Engineer: A tryptophan in a loop stands out at this site on ADP-ribosylation/crystallin J1, our target. The binder is a helical minibinder of 88 residues.

Target sequence: MSSQPATTTLWRPTGPKELDLVRQSGWHAWPPRLPEQPIFYPVLNEDYAIRIARDWNVKHDGAGFVTRFEVESEFLSRYPVQQVGGRTILELWVPAEELDEFNAHIVGEIRLTHEFSHREAPVPEGEGPVAGEPAAGAPHT

Starting binder: QEEIEELEIEVFQEVSKFKDAKAAIKLRKALSRLFAKLGDGMSAEEAEEYFKEIKEILSSSSFYESKSDRDDIYYILYLLIILAIISQ

Here is the predicted structure of the unmutated complex.
Amino acid sequence: MSSQPATTTLWRPTGPKELDLVRQSGWHAWPPRLPEQPIFYPVLNEDYAIRIARDWNVKHDGAGFVTRFEVESEFLSRYPVQQVGGRTILELWVPAEELDEFNAHIVGEIRLTHEFSHREAPVPEGEGPVAGEPAAGAPHT
Amino acid sequence: QEEIEELEIEVFQEVSKFKDAKAAIKLRKALSRLFAKLGDGMSAEEAEEYFKEIKEILSSSSFYESKSDRDDIYYILYLLIILAIISQ
């Protein structure tokens, strides 16, 4: 079987500092862990990533971003899918010391899909990233 | 409802700051059990049991951050438990 390997879609909500480091990597790699962040937490639920970026990262960092990336599924099989929170929320727990190896199995580029700021006060329905947001036109299941 | 979910996000993000990975994993698992039970409904006695478990993990773990960060987590968890009991 010499076809392309299967991939799994993951999301990561993040702030401006981490996003800038991803940009500096050419959109290929997550940065090494900070001393206070021993585990890298990519998520399998886009809606959960959106909620964190919109509600947490905007408050804490001034802006929030959702990224999307693909990883070889065979490599990911080493990480059990963790169900967390009071809702069914799926994430992986990647130890920081394994992050360099994890990055090597990212297929393609890490893509920015959503951007949030304080100017986007929560509007109940129909809201989304607007003006200056490049990812809005590419829906993903 | 949304207040509880927002507090859950704040707690999970706050515990991701823990320097000790083993403590962070234990705490994340204990919090996941608590938040699942909050969705099902919880007695005051059950709430205190979950709170004791989490307090034990926080007290026994080596933390990079100060004691005040740990106390902030305790306070947020206490508010979550009270809100869940009141809203039943």

How does the binder meet that tryptophan, target W93?

Analyst: Its second helix lies across W93 and the neighboring loops, while its first reaches the target's helical residues R51, W56 and K59. All structures and binding effects here come from computational prediction, with nothing measured in a laboratory. Each trial edits the binder and is compared with the incumbent, the best design so far.

Engineer: Trial 1 is E6→M/R28→Q. E6 grazes target R51, and R28 lies against target Y41 and W93 while forming a salt bridge with E91. What happens?

Analyst: Predicted affinity is much lower, and the binder has no reliable placement. Glutamine cannot form that salt bridge, a plausible cause, though M6 may contribute.

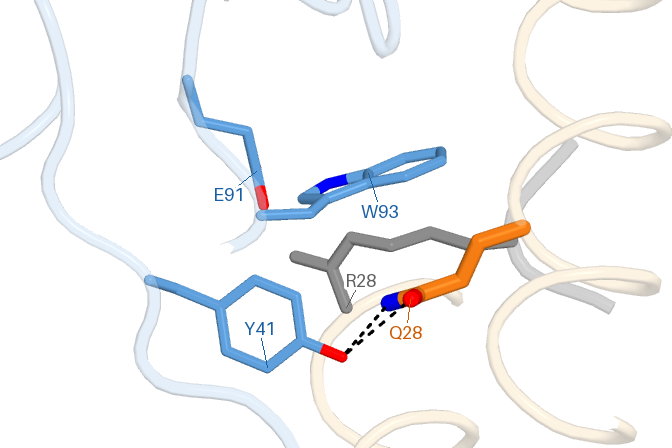
R28→Q beside target Y41, E91 and W93, with the old side chain gray, the new one orange and target residues blue. In every panel, a dashed line is a polar contact in that particular model; the discussion ignores those that don't recur across predictions.

Engineer: Trial 2 is F12→M/S32→E. F12 rests on target V84 and G85, and S32 on V84.

Analyst: The calculation strongly disfavors it and leaves the binding mode uncertain. A longer, charged side chain at 32 may fit poorly against this loop, but the loss of the ring at 12 could also matter.

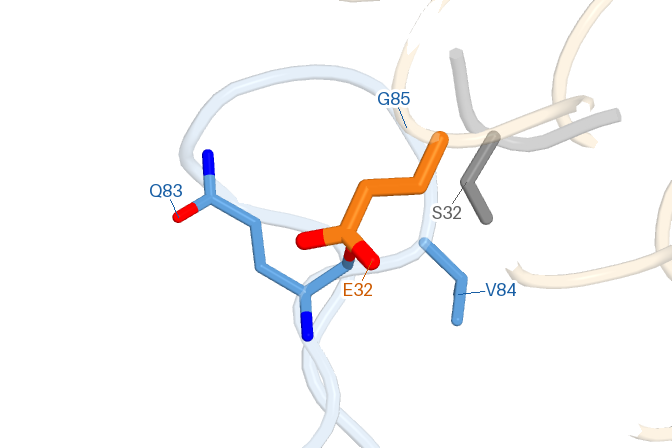
S32→E beside target Q83, V84 and G85.

Engineer: What about trial 3, A21→W/R28→H? A21 touches target P38 and I39, and R28 bridges to target E91.

Analyst: It is far inferior by the score, with no dependable pose. Histidine is shorter than arginine and mostly neutral, so it probably cannot replace the bridge. Tryptophan may also crowd the loop.

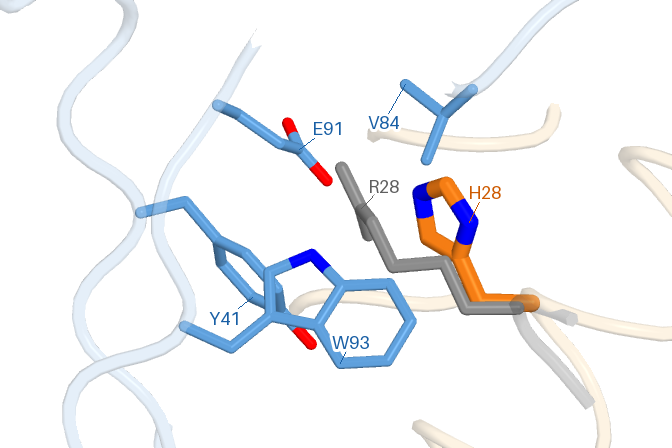
R28→H laid onto the earlier design's pose, with target Y41, V84, E91 and W93.

Engineer: Trial 4 is E5→L/A36→G. E5 forms a salt bridge with target R51, and A36 skims target G85.

Analyst: Predicted affinity is about the same, so the incumbent stays. L5 lies against R51, G36 still skims G85, and binder F12 loses its contact with G85. Nonpolar contact with the arginine may offset the lost charge pair.

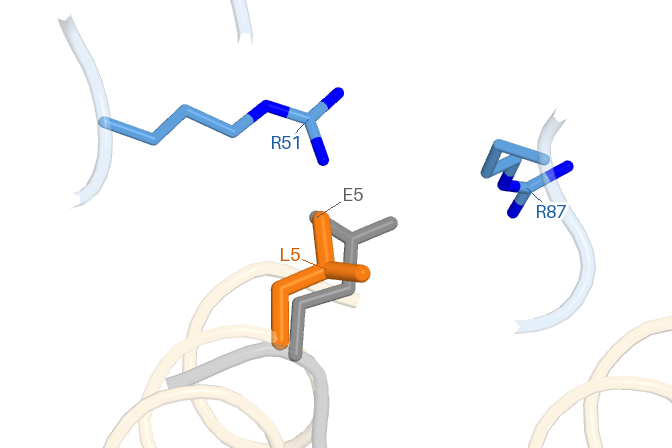
E5→L with target R51 and R87.

Engineer: Trial 5 is K17→L/R28→K. K17 brushes target E36, and R28 contacts target Y41, E91 and W93.

Analyst: The score is essentially level, and neither edit is kept. K28 preserves the salt bridge and both aromatic contacts, L17 reaches target W56, and binder F12 slips off G85. Set against glutamine and histidine, lysine suggests that position 28 needs a long, positive side chain.

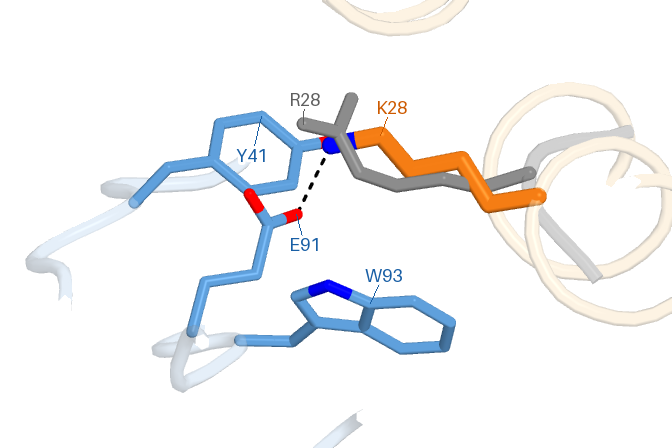
R28→K with target Y41, E91 and W93.

Engineer: Trial 6 is Q13→W/F35→S. Q13 sits against target W56, and F35 against target G85.

Analyst: This pair is expected to hurt, and no trustworthy pose emerges. Tryptophan may be too bulky beside W56, while serine gives up the ring that covers G85.

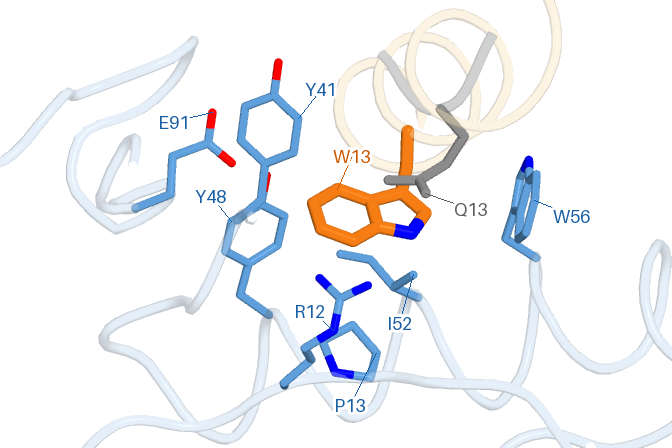
Q13→W amid target residues including Y41, Y48, I52 and W56.

Engineer: And trial 7, E10→I/Q13→V? E10 pairs with target K59, and Q13 touches target W56.

Analyst: Predicted affinity is far lower, with the placement unresolved. Isoleucine cannot pair with the lysine, and valine has less reach than glutamine. Either loss could be responsible.

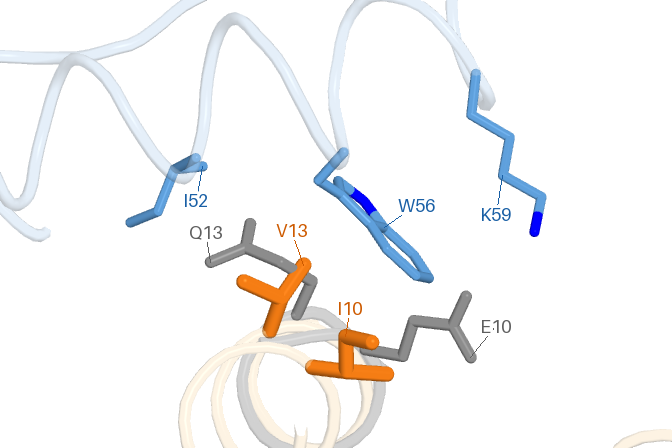
Q13→V and E10→I with target I52, W56 and K59.

Engineer: Trial 8 is Q13→T/I25→V. Q13 meets target W56, and I25 nestles against target I39 and W93.

Analyst: It is heavily disfavored by the calculation, again without a settled pose. Both side chains shorten, which may loosen the packing at both target tryptophans. Q13 looks hard to replace, though it never changes alone.

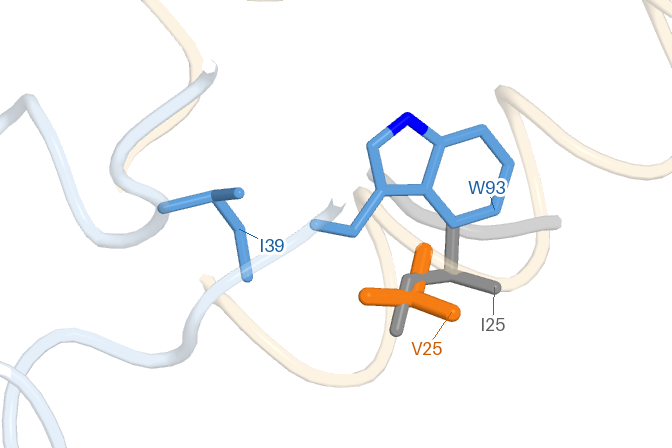
I25→V with target I39 and W93.

Engineer: Trial 9 is F12→W/A21→I. F12 covers target V84 and G85, and A21 meets target P38 and I39.

Analyst: The score makes it markedly inferior, and the pose is unreliable. Added nonpolar bulk may not suit one or both loops, but there are no dependable contacts to say which.

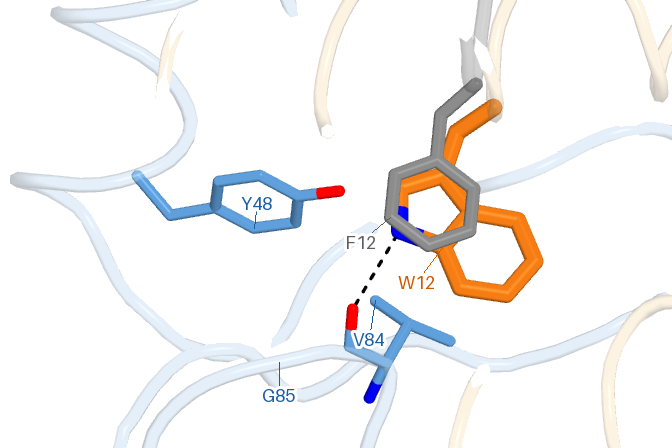
F12→W with target Y48, V84 and G85.

Engineer: Trial 10 is F12→H/R33→K. F12 lies on target V84 and G85, while R33 has no lasting target contact.

Analyst: Predicted affinity is higher, and this becomes the incumbent. H12 stays against V84 and adds a hydrogen bond to its backbone, while K33 makes no consistent contact. A compact polar ring probably suits the loop's exposed backbone, though the edits are not separated. Elsewhere, binder S16 leaves target Y41, and binder E6 comes near the like-charged target D55.

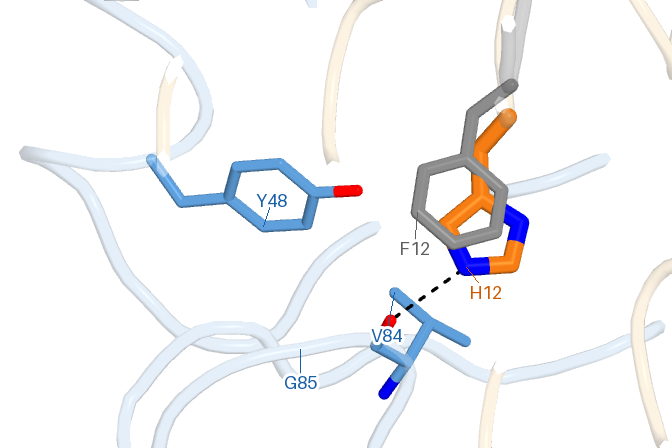
F12→H with target Y48, V84 and G85.

Engineer: Trial 11 is E6→S/E14→L/A21→R/A24→I. E6 is near target D55, E14 touches target W56, A21 touches target P38, and A24 has no regular partner.

Analyst: The calculation favors it, so all four edits carry forward. S6 hydrogen-bonds to target R51 and removes the like-charge pairing, L14 lies on W56, and I24 reaches P38. R21 runs along target P38 and I39, hydrogen-bonds to the P38 backbone and forms a salt bridge with E97. Binder S16 also regains Y41. Unlike tryptophan or isoleucine, arginine offers a flexible stem with a charged tip, which may explain its fit, but the credit is shared.

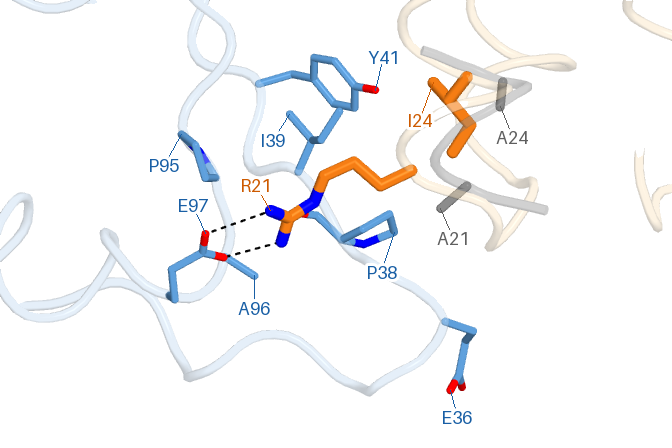
A21→R and A24→I with target residues including P38, I39, P95 and E97.

Engineer: Trial 12 is I9→Y/S32→W. I9 is seated against target Y48 and R51, and S32 against target V84.

Analyst: These edits are expected to hurt badly, and the binder finds no convincing position. Both put large rings into close contacts, so crowding is a reasonable guess.

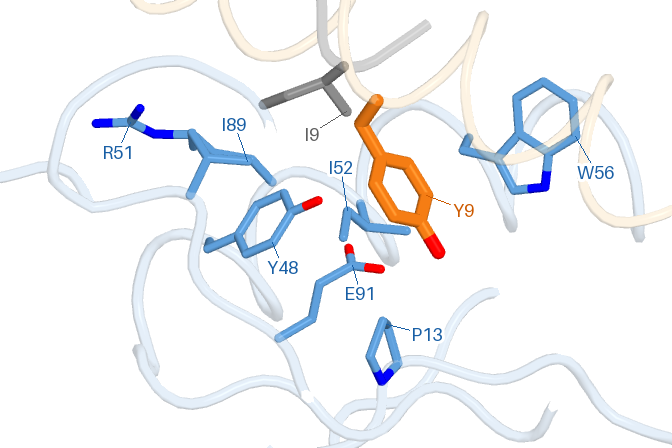
I9→Y amid target residues including Y48, R51, I52 and I89.

Engineer: How does trial 13, I9→M/K19→R, fare? I9 contacts target Y48 and R51, and K19, in a binder loop, contacts target E36.

Analyst: Predicted affinity hardly moves, and the incumbent stands. M9 touches target R51 and I52, and R19 stays on E36. Hydrogen bonds from binder E2 and S6 to R51 disappear, as does the one from binder R21 to P38. Flexible methionine seems to be accommodated at 9 more easily than tyrosine.

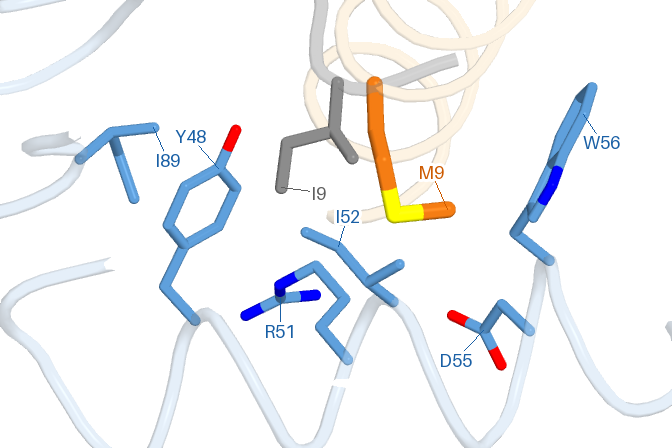
I9→M with target residues including Y48, R51, I52 and I89.

Engineer: Trial 14 is E8→I/F35→Y. E8 only grazes target G85 and G86, and F35 now only grazes target V84.

Analyst: It is superior by the score and becomes the incumbent. Y35 settles on G85, whose lack of a side chain may let a ring lie close, while I8 just brushes V84. Binder E5 gains a hydrogen bond to the target G86 backbone and contact with I89, although binder E2 and I9 lose contacts with R51. The gain could come from either edit, perhaps through this rearrangement.

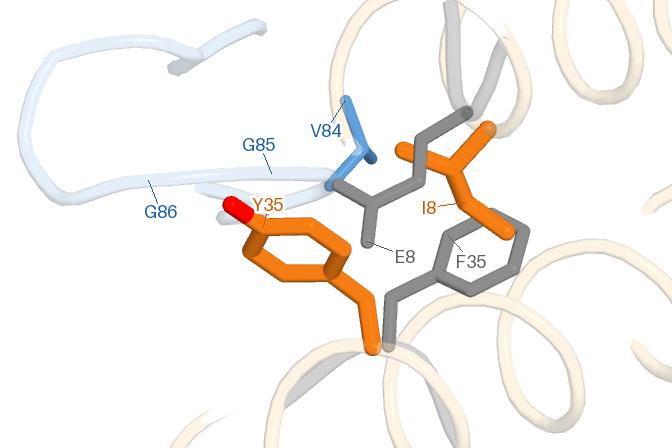
F35→Y and E8→I with target V84, G85 and G86.

Engineer: Trial 15 is S6→G/S16→Q. S6 hydrogen-bonds to target R51, and S16 touches target Y41.

Analyst: The calculation has no real preference, so neither edit carries forward. G6 makes only slight contact with R51, Q16 stays on Y41, and binder K17 loses contact with target W56. The S6 hydrogen bond looks dispensable, unless Q16 compensates.

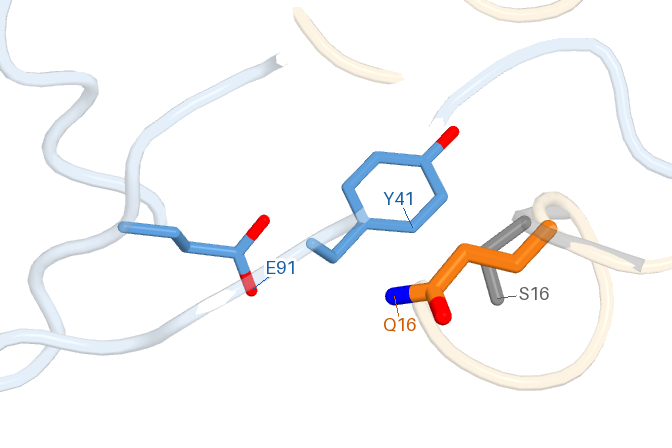
S16→Q with target Y41 and E91.

Engineer: Trial 16 is S6→N/Y35→P. S6 bonds to target R51, and Y35 rests on target G85.

Analyst: Predicted affinity is lower. N6 keeps the hydrogen bond and P35 still touches G85, so the contacts do not explain the drop. Proline may disturb the second helix, and like serine it lacks an aromatic ring.

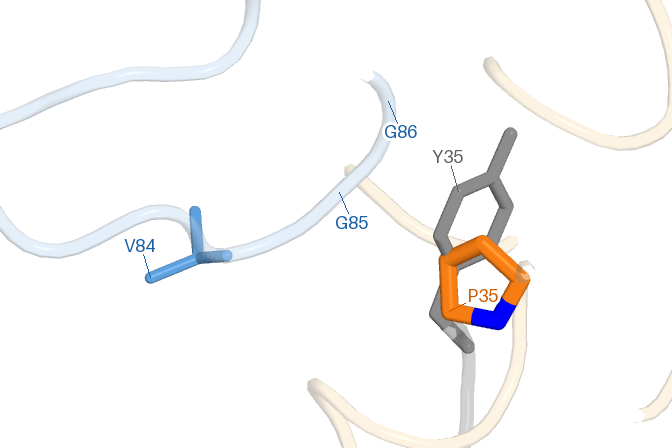
Y35→P with target V84, G85 and G86.

Engineer: Trial 17 is K19→R/D20→S. K19 leans on target E36, and its loop neighbor D20 has no stable target contact.

Analyst: The pair is expected to help, giving a new incumbent. R19 remains on E36, and S20 lightly touches target P38. Removing a negative charge near the acidic E36 may be useful. K19→R brought no gain alongside I9→M, which points toward S20 without isolating it.

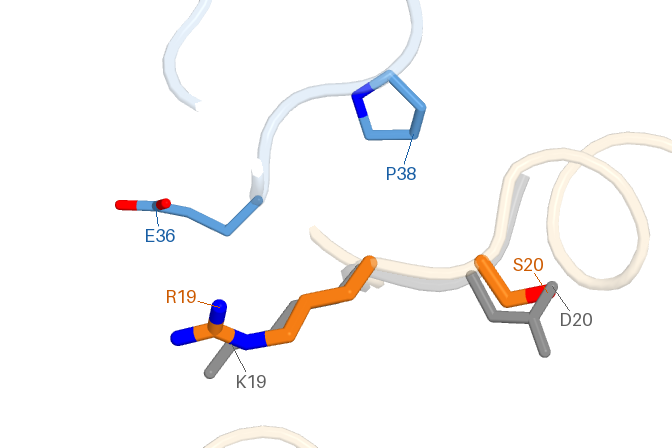
K19→R and D20→S with target E36 and P38.

Engineer: Trial 18 is E5→L/R19→S/I25→V/S32→G. On the target, E5 engages R51, G86 and I89, R19 touches E36, I25 touches I39 and W93, and S32 hydrogen-bonds to the Q83 backbone.

Analyst: It is strongly disfavored by the calculation. L5 keeps only nonpolar contact with R51, S19 leaves E36 and grazes P38, V25 loses I39, and G32 loses the hydrogen bond. Binder I9 gains target R51 and I52 but loses I89, and binder Q13 loses I52. These losses probably add up. E5→L was tolerated earlier, but before E5 had its G86 and I89 contacts.

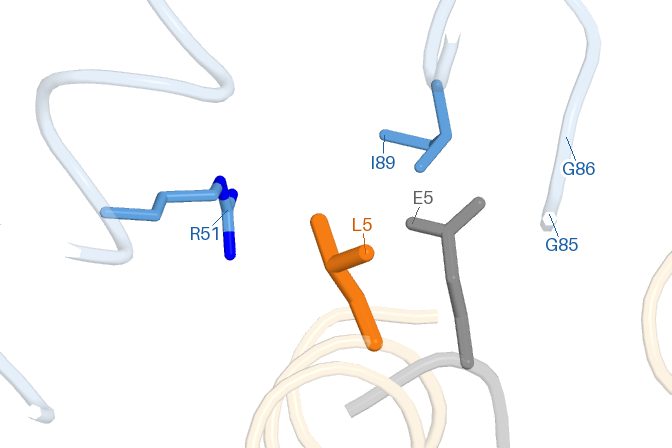
E5→L with target R51, G85, G86 and I89.

Engineer: Trial 19 is V11→L/I81→F. Neither V11, in the first helix, nor I81, in the fourth, has a persistent target contact.

Analyst: Predicted affinity is practically unchanged, and the incumbent stays. Neither new side chain engages the target, which likely explains the tie, though binder Y35 adds contact with target G86.

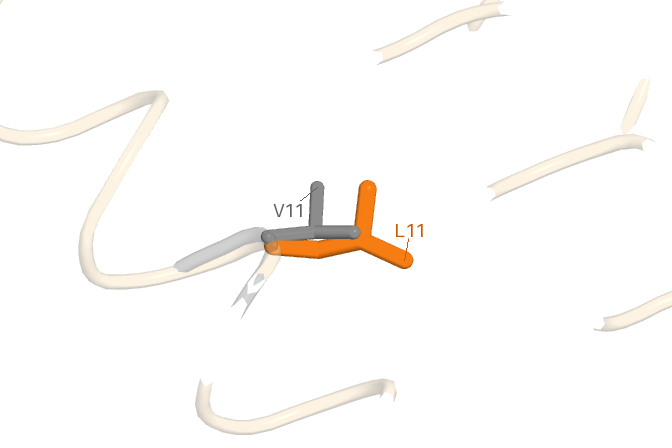
V11→L, with no target residue close enough to be drawn.

Engineer: Which design is best overall?

Analyst: The one from trial 17, carrying E6→S/E8→I/F12→H/E14→L/K19→R/D20→S/A21→R/A24→I/R33→K/F35→Y. Its predicted affinity is far higher than the starting binder's, and its interface is modelled with confidence.

Final binder: QEEIESLIIEVHQLVSKFRSRKAIIKLRKALSKLYAKLGDGMSAEEAEEYFKEIKEILSSSSFYESKSDRDDIYYILYLLIILAIISQ

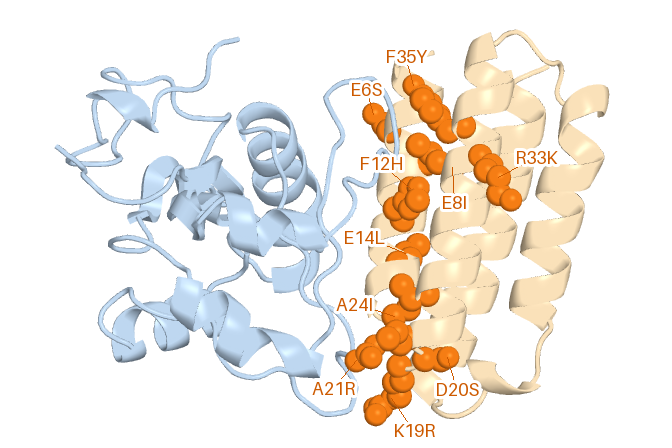
The final complex, with the target pale blue, the binder pale orange and side chains that differ from the start as orange spheres.

Engineer: What does this target want from a binder?

Analyst: The predictions favor nonpolar packing bordered by matched charges and backbone hydrogen bonds, though edits always come in groups, so single positions are inferences. Around target W93, they favor isoleucine at binder 25 and arginine or lysine at 28, paired with E91, with binder K29 also against the ring. Target P38 and I39 suit isoleucine at 24 and arginine at 21, which reaches E97, while binder R19 and S20 sit near E36 and P38.

Along the target loop from Q83 to G86, the preference is for histidine at binder 12 and serine at 32, both bonding to backbone, and an aromatic ring at 35. On the helical side, it is for glutamates at binder 5 and 10 facing target R51 and K59, a medium nonpolar residue at 9, and glutamine at 13 with leucine at 14 against W56.

The disfavored designs suggest avoiding large rings at binder 9, 13, 21 and 32, tryptophan or methionine at 12, shorter side chains at 13 and 25, loss of the charge at 28, glutamate or glycine at 32, and serine or proline at 35.